# Recognizing a strand and its flanking surface on DNA polymerase III

A protein that binds alongside a β-strand has two chemical tasks: it must satisfy the strand's backbone hydrogen bonds, and it must fit the side chains around them. Here the strand belongs to Bacillus DNA polymerase III subunit gamma and tau, and the neighboring surface mixes nonpolar and charged groups.

Target sequence: MNINENLKIIGRIGTGKTTILKELATKLDNVMVLDFIGEYEDLKELFEGDKLNVINLCNRTCPKVELSKEIIDLAKQHDFVIIDETFYLFAEEVKEFLSFLQQMKEANTKVIASFQTLPPIEIDIEFPQFIMLNQ

Starting minibinder, 94 residues: SFEGETPEERRRRFRRARRRLRRLSRRLRRVLEESEEDSEEALEELDEIIEELIEVLREAFGFKVIAIFAKSTKSKANVIRQLLAQGFRLANLA

Predicted structure:
């Protein structure tokens, strides 16, 4: 699989999105994972150093999840950013997530993001490659 | 590639895409109304619609479908509906 543009993975709960994202996290180099579901801790134990960096954002108490400047700056140092359950980043404010995507583009960082359904059109156009999972 | 395309050429490309999407939408409805669920004929027809949708998304909007995972008539129909919705939304951005 050749990932040279932002990639969206679309599928409802239980269709295998996390499985695919974990495979990508292990096969790609220089990856940061924004883990909103708490399912990537096993990969932390298998991979060390700069190959894979997992940021566990699960169980945040704020309904709106805002990425700190420190997390965004760290993401810019990676070739790929994987986001599992992207809804947490755009649920209340699409503009903030679009700003994040623009910063990733400026850093030449590709975003690989999961969605349960097609996202709002402003986000959708930023992911010209996609995988669609359906039962 | 859309490099060097004029606004009028873009409008024509989007109009052609909308026409193809409408034909495929009608074709989907016909297959679901006239074919036996999960028959080899129905599944093959739905796969042909999916292949055409992939081409429309690539040719009109530059979108690349990497993979689609759907086996039944119901799941293939759901994929087709989602791809049609995406195509119409993209065509309306112009």
């Amino acid at each position: 699989m050749n990932i040279n543009e932002n990639l969206k993975i679309i599928g409802r709960i239980g269709t295998g999105k996390t499985t695919i994202l974990k495979e990508l996290a292990t096969k790609l180099d220089n990856v940061m994972v924004l883990d909103f579901i708490g399912e990537y801790e096993d990969l932390k134990e298998l991979f060390e150093g700069d190959k894979l960096n997992v940021i566990n954002l699960c169980n945040r108490t704020c309904p709106k999840v805002e990425l700190s400047k420190e997390i965004i700056d760290l993401a810019k140092q990676h070739d790929f950013v994987i986001i599992d359950e992207t809804f947490y980043l755009f649920a209340e404010e699409v503009k903030e997530f679009l700003s994040f995507l623009q910063q990733m583009k400026e850093a030449n960082t590709k975003v690989i993001a999961s969605f349960q359904t097609l996202p709002p059109i402003e986000i959708d156009i930023e992911f010209p490659q996609f995988i669609m999972l359906n039962q | 590639s859309f490099e060097g395309e004029t606004p009028e050429e873009r409008r024509r490309r989007f109009r052609r895409a909308r026409r193809r999407l409408r034909r495929l939408s009608r074709r989907l409805r016909r297959v679901l109304e006239e074919s036996e669920e999960d028959s080899e004929e129905a599944l093959e027809e739905l796969d042909e619609i999916i292949e055409e949708l992939i081409e429309v998304l690539r040719e009109a909007f530059g979108f690349k479908v990497i993979a689609i995972f759907a086996k039944s008539t119901k799941s293939k129909a759901n994929v087709i509906r989602q791809l049609l919705a995406q195509g119409f939304r993209l065509a309306n951005l112009a």

Every structure and binding outcome here is computed, and none is measured.

At the outset, binder residues 64 to 69 run alongside target Pro128 to Asn134, and the binder's third helix reaches across to target Leu118, Ile121 and Asp124. Each variant carries mutations in the binder and is built from, and compared with, the incumbent, the best design so far.

## 1. Position 66

The binder bearing leucine in place of Ile66 is predicted to engage the target more tightly than the starting design does. The backbone hydrogen bond to target Phe130 persists, as does packing against Met1 and Gln129, while the side chain leaves target Phe130 and Ile131 for Leu7. Branching farther from the backbone may suit this nonpolar patch. Leu66 is carried forward.

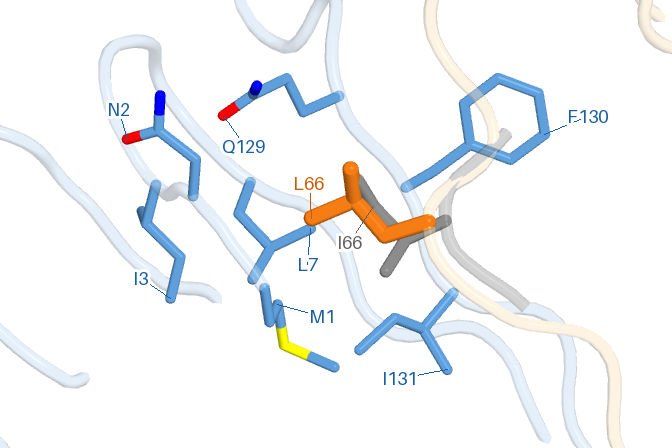
Leucine (orange) in place of binder Ile66 (gray), with target residues including Met1, Leu7, Gln129 and Ile131 in blue. Here and below, any dashes link polar atoms that lie close in one sampled model; a bond that most other predictions lack is treated as absent in the text.

## 2. Positions 64 and 69

For predicted binding, leucine in place of Lys64 with isoleucine in place of Phe69 is neutral. Both positions keep their backbone hydrogen bonds. Leu64 adds contact with target Gln129, while Ile69 retains target Leu133 but loses Ile131. These changes may be minor or may cancel. The incumbent stands.

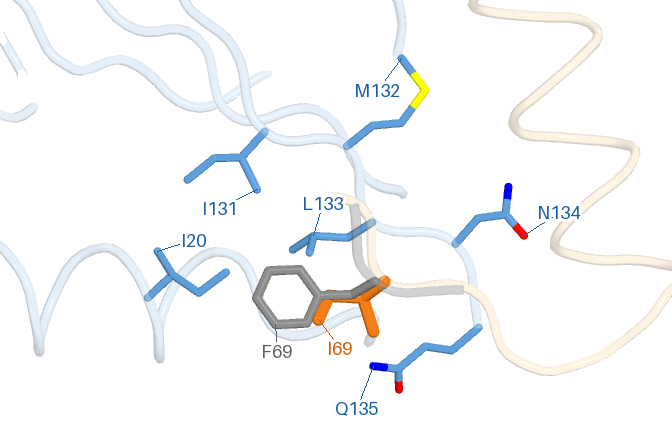
Isoleucine in place of Phe69, with target Ile131, Leu133 and Asn134.

## 3. Positions 69 and 89

Leucine in place of both Phe69 and Arg89: a worse predicted binder. Leu69 makes the same contacts as the tolerated isoleucine, so suspicion falls on position 89. Arginine there forms a salt bridge with target Asp124, donates a hydrogen bond to the Pro119 backbone and rests against Ile121. Leucine, short and uncharged, only grazes Ile121. Neither mutation is kept.

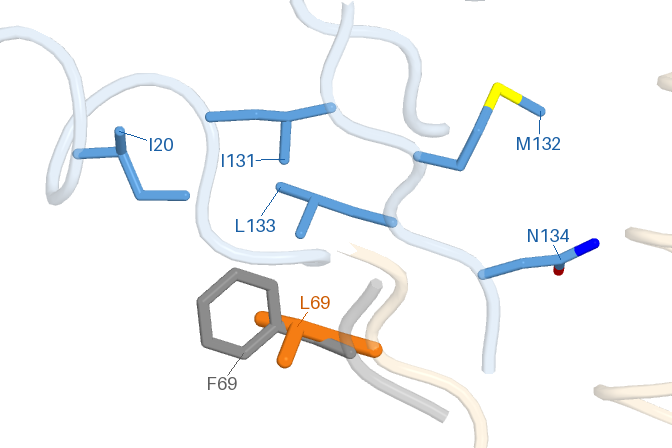
Leucine in place of Phe69, with target Ile131, Met132 and Leu133.

## 4. Positions 64 and 65

The variant with arginine in place of Lys64 and proline in place of Val65 looks, as modelled, like neither a better nor a worse binder than the incumbent. Arg64 adds a hydrogen bond to target Asn4, and proline meets target Phe130 as valine does. Binder Phe63 trades target Phe130 for Phe127, and binder Gln86 trades target Asp124 for Lys8. The rearrangement brings no net gain and is set aside.

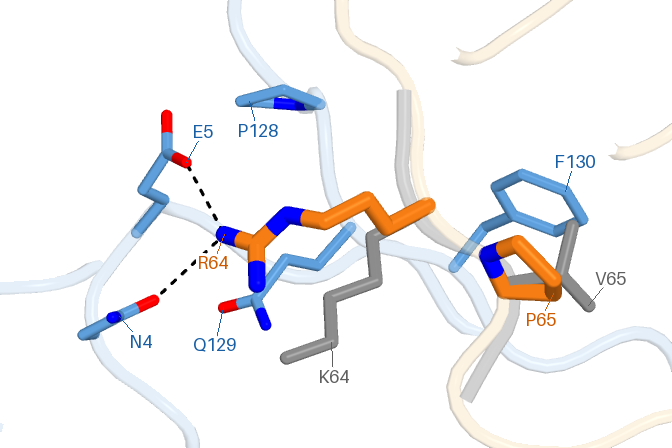
Arginine in place of Lys64 and proline in place of Val65, with target Asn4, Pro128 and Phe130.

## 5. Positions 63 and 66

The effect of glutamine in place of Phe63 and aspartate in place of Leu66 on predicted binding is a large reduction. In the incumbent, Phe63 covers target Ile125, Pro128 and Phe130, and Leu66 covers target Met1, Leu7 and Gln129. The variant cannot be placed reliably, so its contacts are unknown. Polar groups plausibly suit these largely nonpolar patches poorly. Both mutations are dropped.

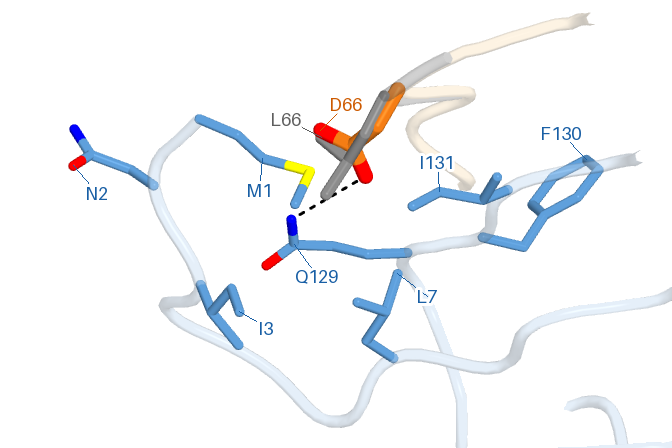
Aspartate in place of Leu66, with target Met1, Leu7 and Gln129.

## 6. Positions 69 and 86

Glutamine in place of Phe69 with methionine in place of Gln86 renders the binder far more potent in predicted binding. Gln69 preserves the backbone pairing and the contact with target Leu133. Met86 gives up a hydrogen bond to target Asp124, keeps Leu118 and gains Lys8 and Phe130. A flexible nonpolar chain probably fills this space better than an amide, although neither mutation is tested alone. Both pass into the new incumbent.

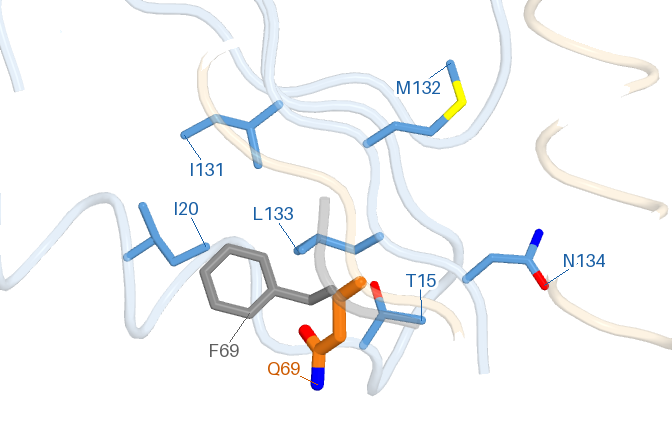
Glutamine in place of Phe69, with target Thr15, Leu133 and Asn134.

## 7. Positions 69 and 85

The binder bearing glutamate in place of Gln69 and phenylalanine in place of Ala85 is expected to engage the target about as tightly as the incumbent does. Glu69 reproduces glutamine's contacts. Phe85 settles against target Leu118, which alanine scarcely reaches, while binder Ser75 loses target Asn134. The added ring offers no evident advantage, and the incumbent remains.

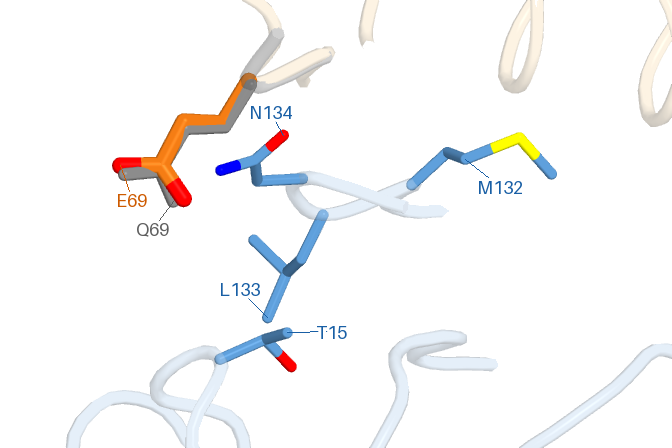
Glutamate in place of Gln69, with target Thr15, Leu133 and Asn134.

## 8. Positions 89 and 90

For predicted binding, lysine in place of Arg89 with phenylalanine in place of Leu90 is detrimental. The contacts do not readily explain why. Lysine keeps the polar links to target Pro119 and Asp124, and Phe90 lies against target Ile121, Asp124 and Ile125, a region leucine only brushes. The one apparent loss is between binder Met86 and target Lys8. The pair is discarded.

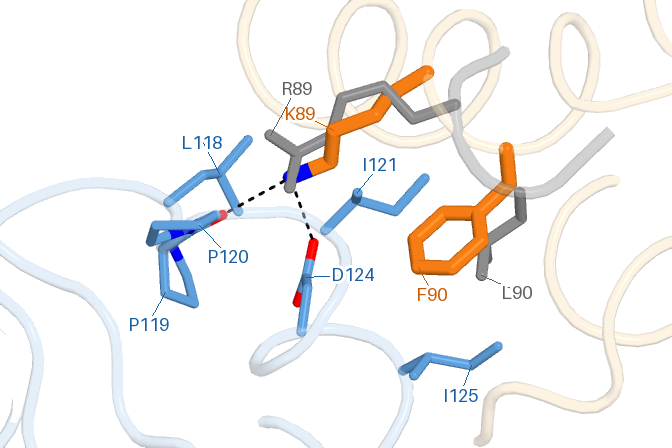
Lysine in place of Arg89 and phenylalanine in place of Leu90, with target Pro119, Ile121, Asp124 and Ile125.

## 9. Position 64

Threonine in place of Lys64: essentially no change in computed binding. Either residue bonds to target Pro128 and Phe130 through its backbone, which probably explains the indifference to the side chain. Binder Ser75 again loses target Asn134 without apparent cost. Lys64 stays.

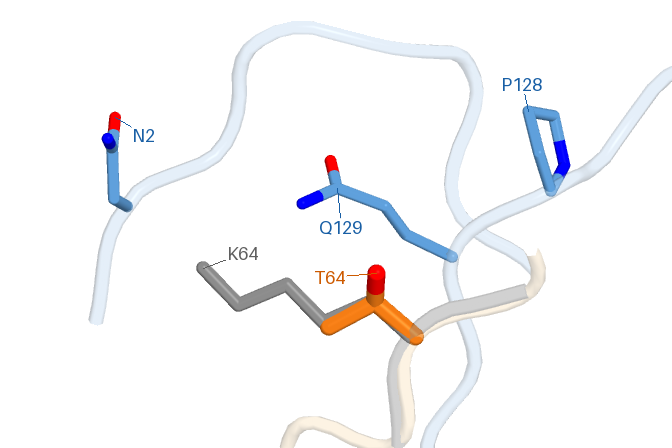
Threonine in place of Lys64, with target Asn2, Pro128 and Gln129.

## 10. Positions 86 and 94

The variant with histidine in place of Met86 and aspartate in place of Ala94 looks like a far worse binder than the incumbent in the prediction. His86 retains target Leu118 and Phe130 and gains a hydrogen bond to Asp124, but loses Lys8. Position 94 makes no lasting contact in either form, so the rigid, polar ring is the likelier cause, though the added charge may contribute. Neither is adopted.

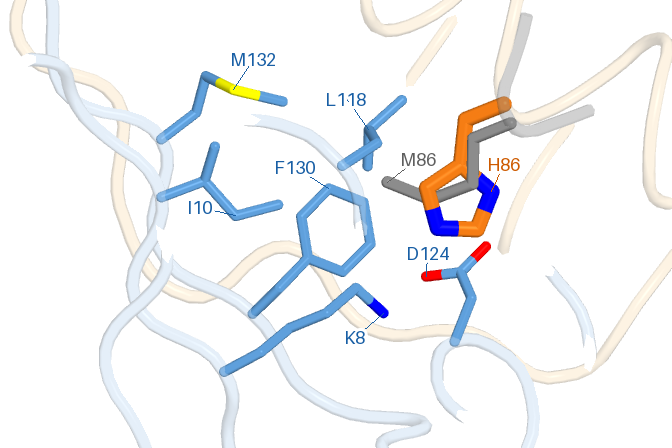
Histidine in place of Met86, with target Lys8, Leu118, Asp124 and Phe130.

## 11. Position 86

The effect of isoleucine in place of Met86 on modelled binding, judged against the incumbent, is a large reduction. Isoleucine still touches target Leu118 and Phe130 but falls short of Lys8. Nonpolar character alone is evidently insufficient, and methionine's unbranched reach seems to matter. Met86 is retained.

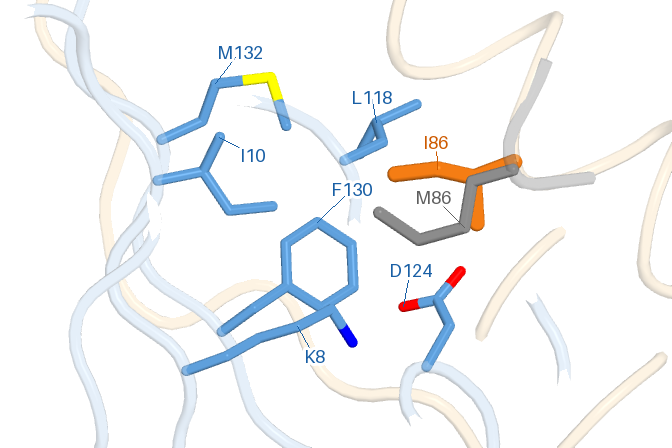
Isoleucine in place of Met86, with target Lys8, Leu118 and Phe130.

## 12. Positions 67 and 75

Glycine in place of Ala67 with alanine in place of Ser75 renders the binder neither more nor less potent in predicted binding. Lacking a methyl group, Gly67 loses target Ile131 but keeps its backbone bond to Met132. Ala75 touches target Gln135 as well as Asn134. The strand pairing survives, and the incumbent is unchanged.

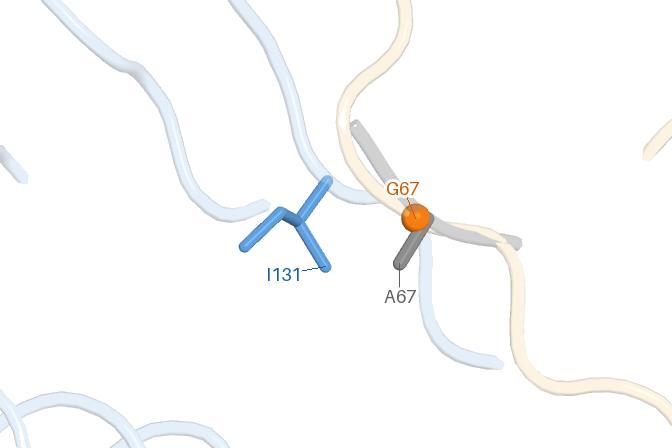
Glycine in place of Ala67, with target Ile131.

## 13. Position 89

The binder bearing lysine in place of Arg89 is predicted to engage the target far less tightly than the incumbent does. Lysine stays against target Ile121 but loses Asp124 and Pro119. Binder Met86 also loses target Lys8, and new contacts from binder Asn78 and Leu90 do not compensate. Arginine's broad guanidinium group probably spans its polar partners more reliably than an amine can. The milder loss in variant 8 suggests that Phe90 partly offsets this mutation. Arg89 stays.

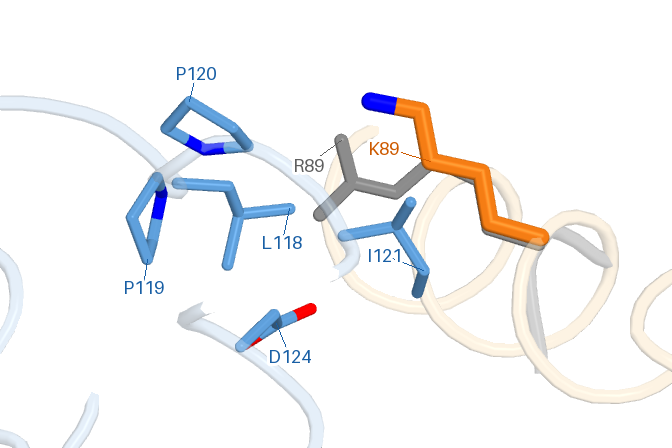
Lysine in place of Arg89, with target Pro119, Ile121 and Asp124.

## 14. Position 68

For computed binding, leucine in place of Ile68 is neutral. Leucine makes fuller contact with target Met132, but binder Leu83 loses that same partner, and binder Phe63 and Ser75 also shed contacts. Packing seems to be redistributed without being improved, and Ile68 remains.

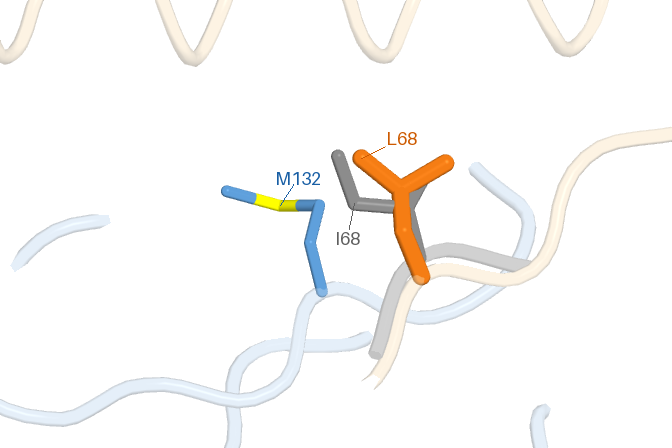
Leucine in place of Ile68, with target Met132.

## 15. Positions 82 and 86

Asparagine in place of Gln82 and isoleucine in place of Met86: a far worse predicted binder. Asn82 keeps target Met132 and adds Leu118, while Ile86 again misses target Lys8. Isoleucine alone produces a large loss in variant 11, and asparagine does not rescue it. The incumbent holds.

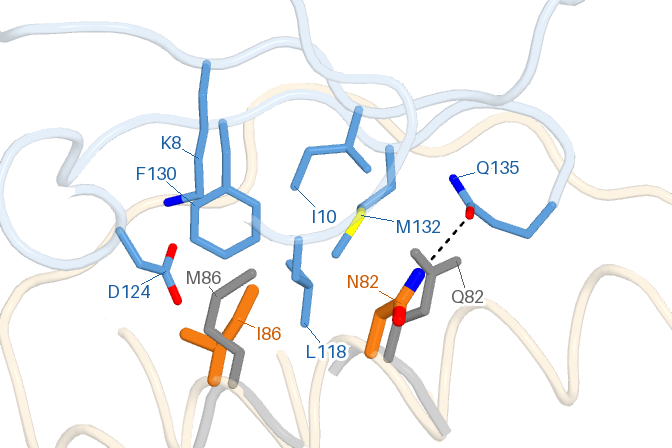
Asparagine in place of Gln82 and isoleucine in place of Met86, with target Lys8, Leu118, Phe130 and Met132.

## 16. Positions 65 and 67

The variant with alanine in place of Val65 and glycine in place of Ala67 looks, as modelled, like a better binder than the incumbent. Ala65 still meets target Phe130, and Gly67 keeps its backbone bond to target Met132. Contacts alone do not explain the gain, since Gly67 loses target Ile131 and binder Phe63 loses target Phe130. Smaller residues may let the segment seat more comfortably. Gly67 also appears in neutral variant 12, which points toward Ala65 or the combination. Both are carried forward.

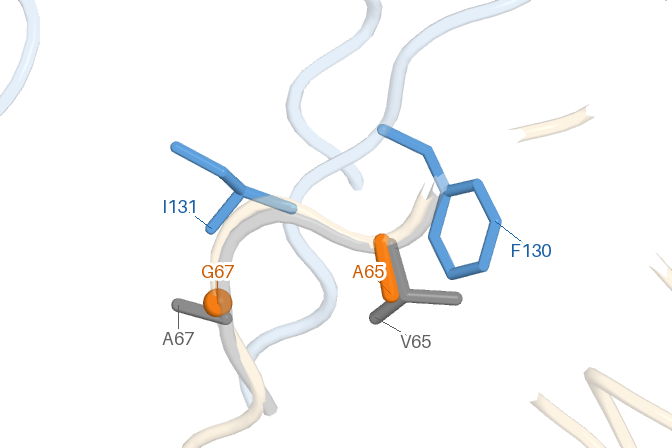
Alanine in place of Val65 and glycine in place of Ala67, with target Phe130 and Ile131.

## 17. Positions 64 and 65

The effect of tyrosine in place of Lys64 and phenylalanine in place of Ala65 on expected binding is a large reduction. Tyr64 keeps the backbone bonds, Phe65 touches target Phe130, and binder Phe63 regains that ring, so no missing contact accounts for the loss. Since position 64 tolerates other replacements, crowding at 65 is a reasonable but unproven explanation. Both mutations are rejected.

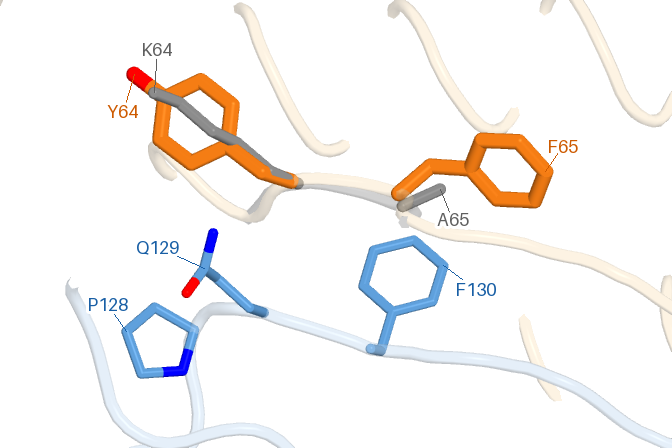
Tyrosine in place of Lys64 and phenylalanine in place of Ala65, with target Pro128, Gln129 and Phe130.

## 18. Positions 63 and 89

Isoleucine in place of Phe63 with tyrosine in place of Arg89 renders the binder far less potent in predicted binding. Ile63 exchanges target Ile125 for Phe130, a ring that binder Ile68 also gains and Met86 loses. Tyr89 keeps target Ile121 but forfeits Asp124 and Pro119. Earlier variants implicate the missing arginine, although Ile63 may add to the cost. Neither is kept.

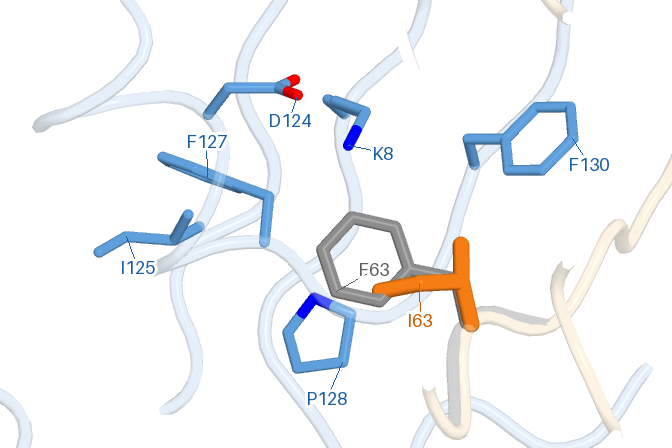
Isoleucine in place of Phe63, with target Ile125, Pro128 and Phe130.

## The resulting design and what the target asks of it

The best design overall is variant 16, which is predicted to bind far better than the starting design, through a confidently modelled interface. It differs from the start by Ala65, Leu66, Gly67, Gln69 and Met86.

Final sequence: SFEGETPEERRRRFRRARRRLRRLSRRLRRVLEESEEDSEEALEELDEIIEELIEVLREAFGFKALGIQAKSTKSKANVIRQLLAMGFRLANLA

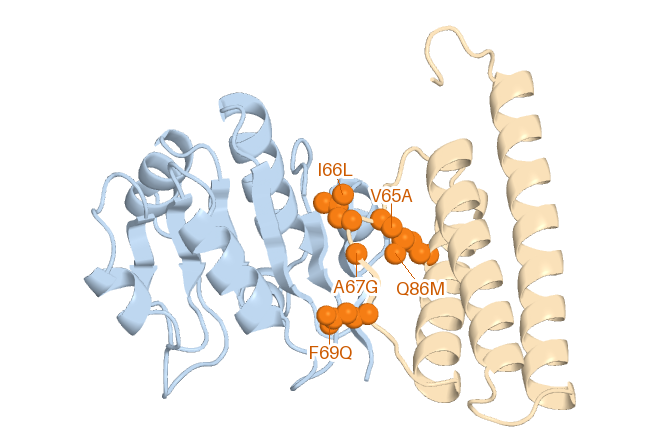
The whole final complex, with the target pale blue, the binder pale orange and the side chains that differ from the start as orange spheres.

The predictions favor a binder whose backbone at positions 64, 66, 67 and 69 pairs with target Pro128, Phe130, Met132 and Asn134. Side chains at 64 and 69 can vary considerably. Small residues at 65 and 67 do well together, and leucine is preferred to isoleucine at 66, beside target Met1 and Leu7. Binder Leu57, Phe63, Val79, Leu83 and Leu93 supply the surrounding nonpolar cover, though their individual contributions are untested.

The clearest preferences lie on the binder's third helix. Position 86 favors methionine, long and flexible enough to lie among target Lys8, Leu118 and Phe130. Position 89 favors arginine, which links target Asp124 to the Pro119 backbone while resting on Ile121. The predictions argue against even the seemingly conservative isoleucine at 86 or lysine at 89. On the evidence of paired mutations, they also argue against making 63 and 66 polar, and against placing bulky aromatic residues at 64 and 65.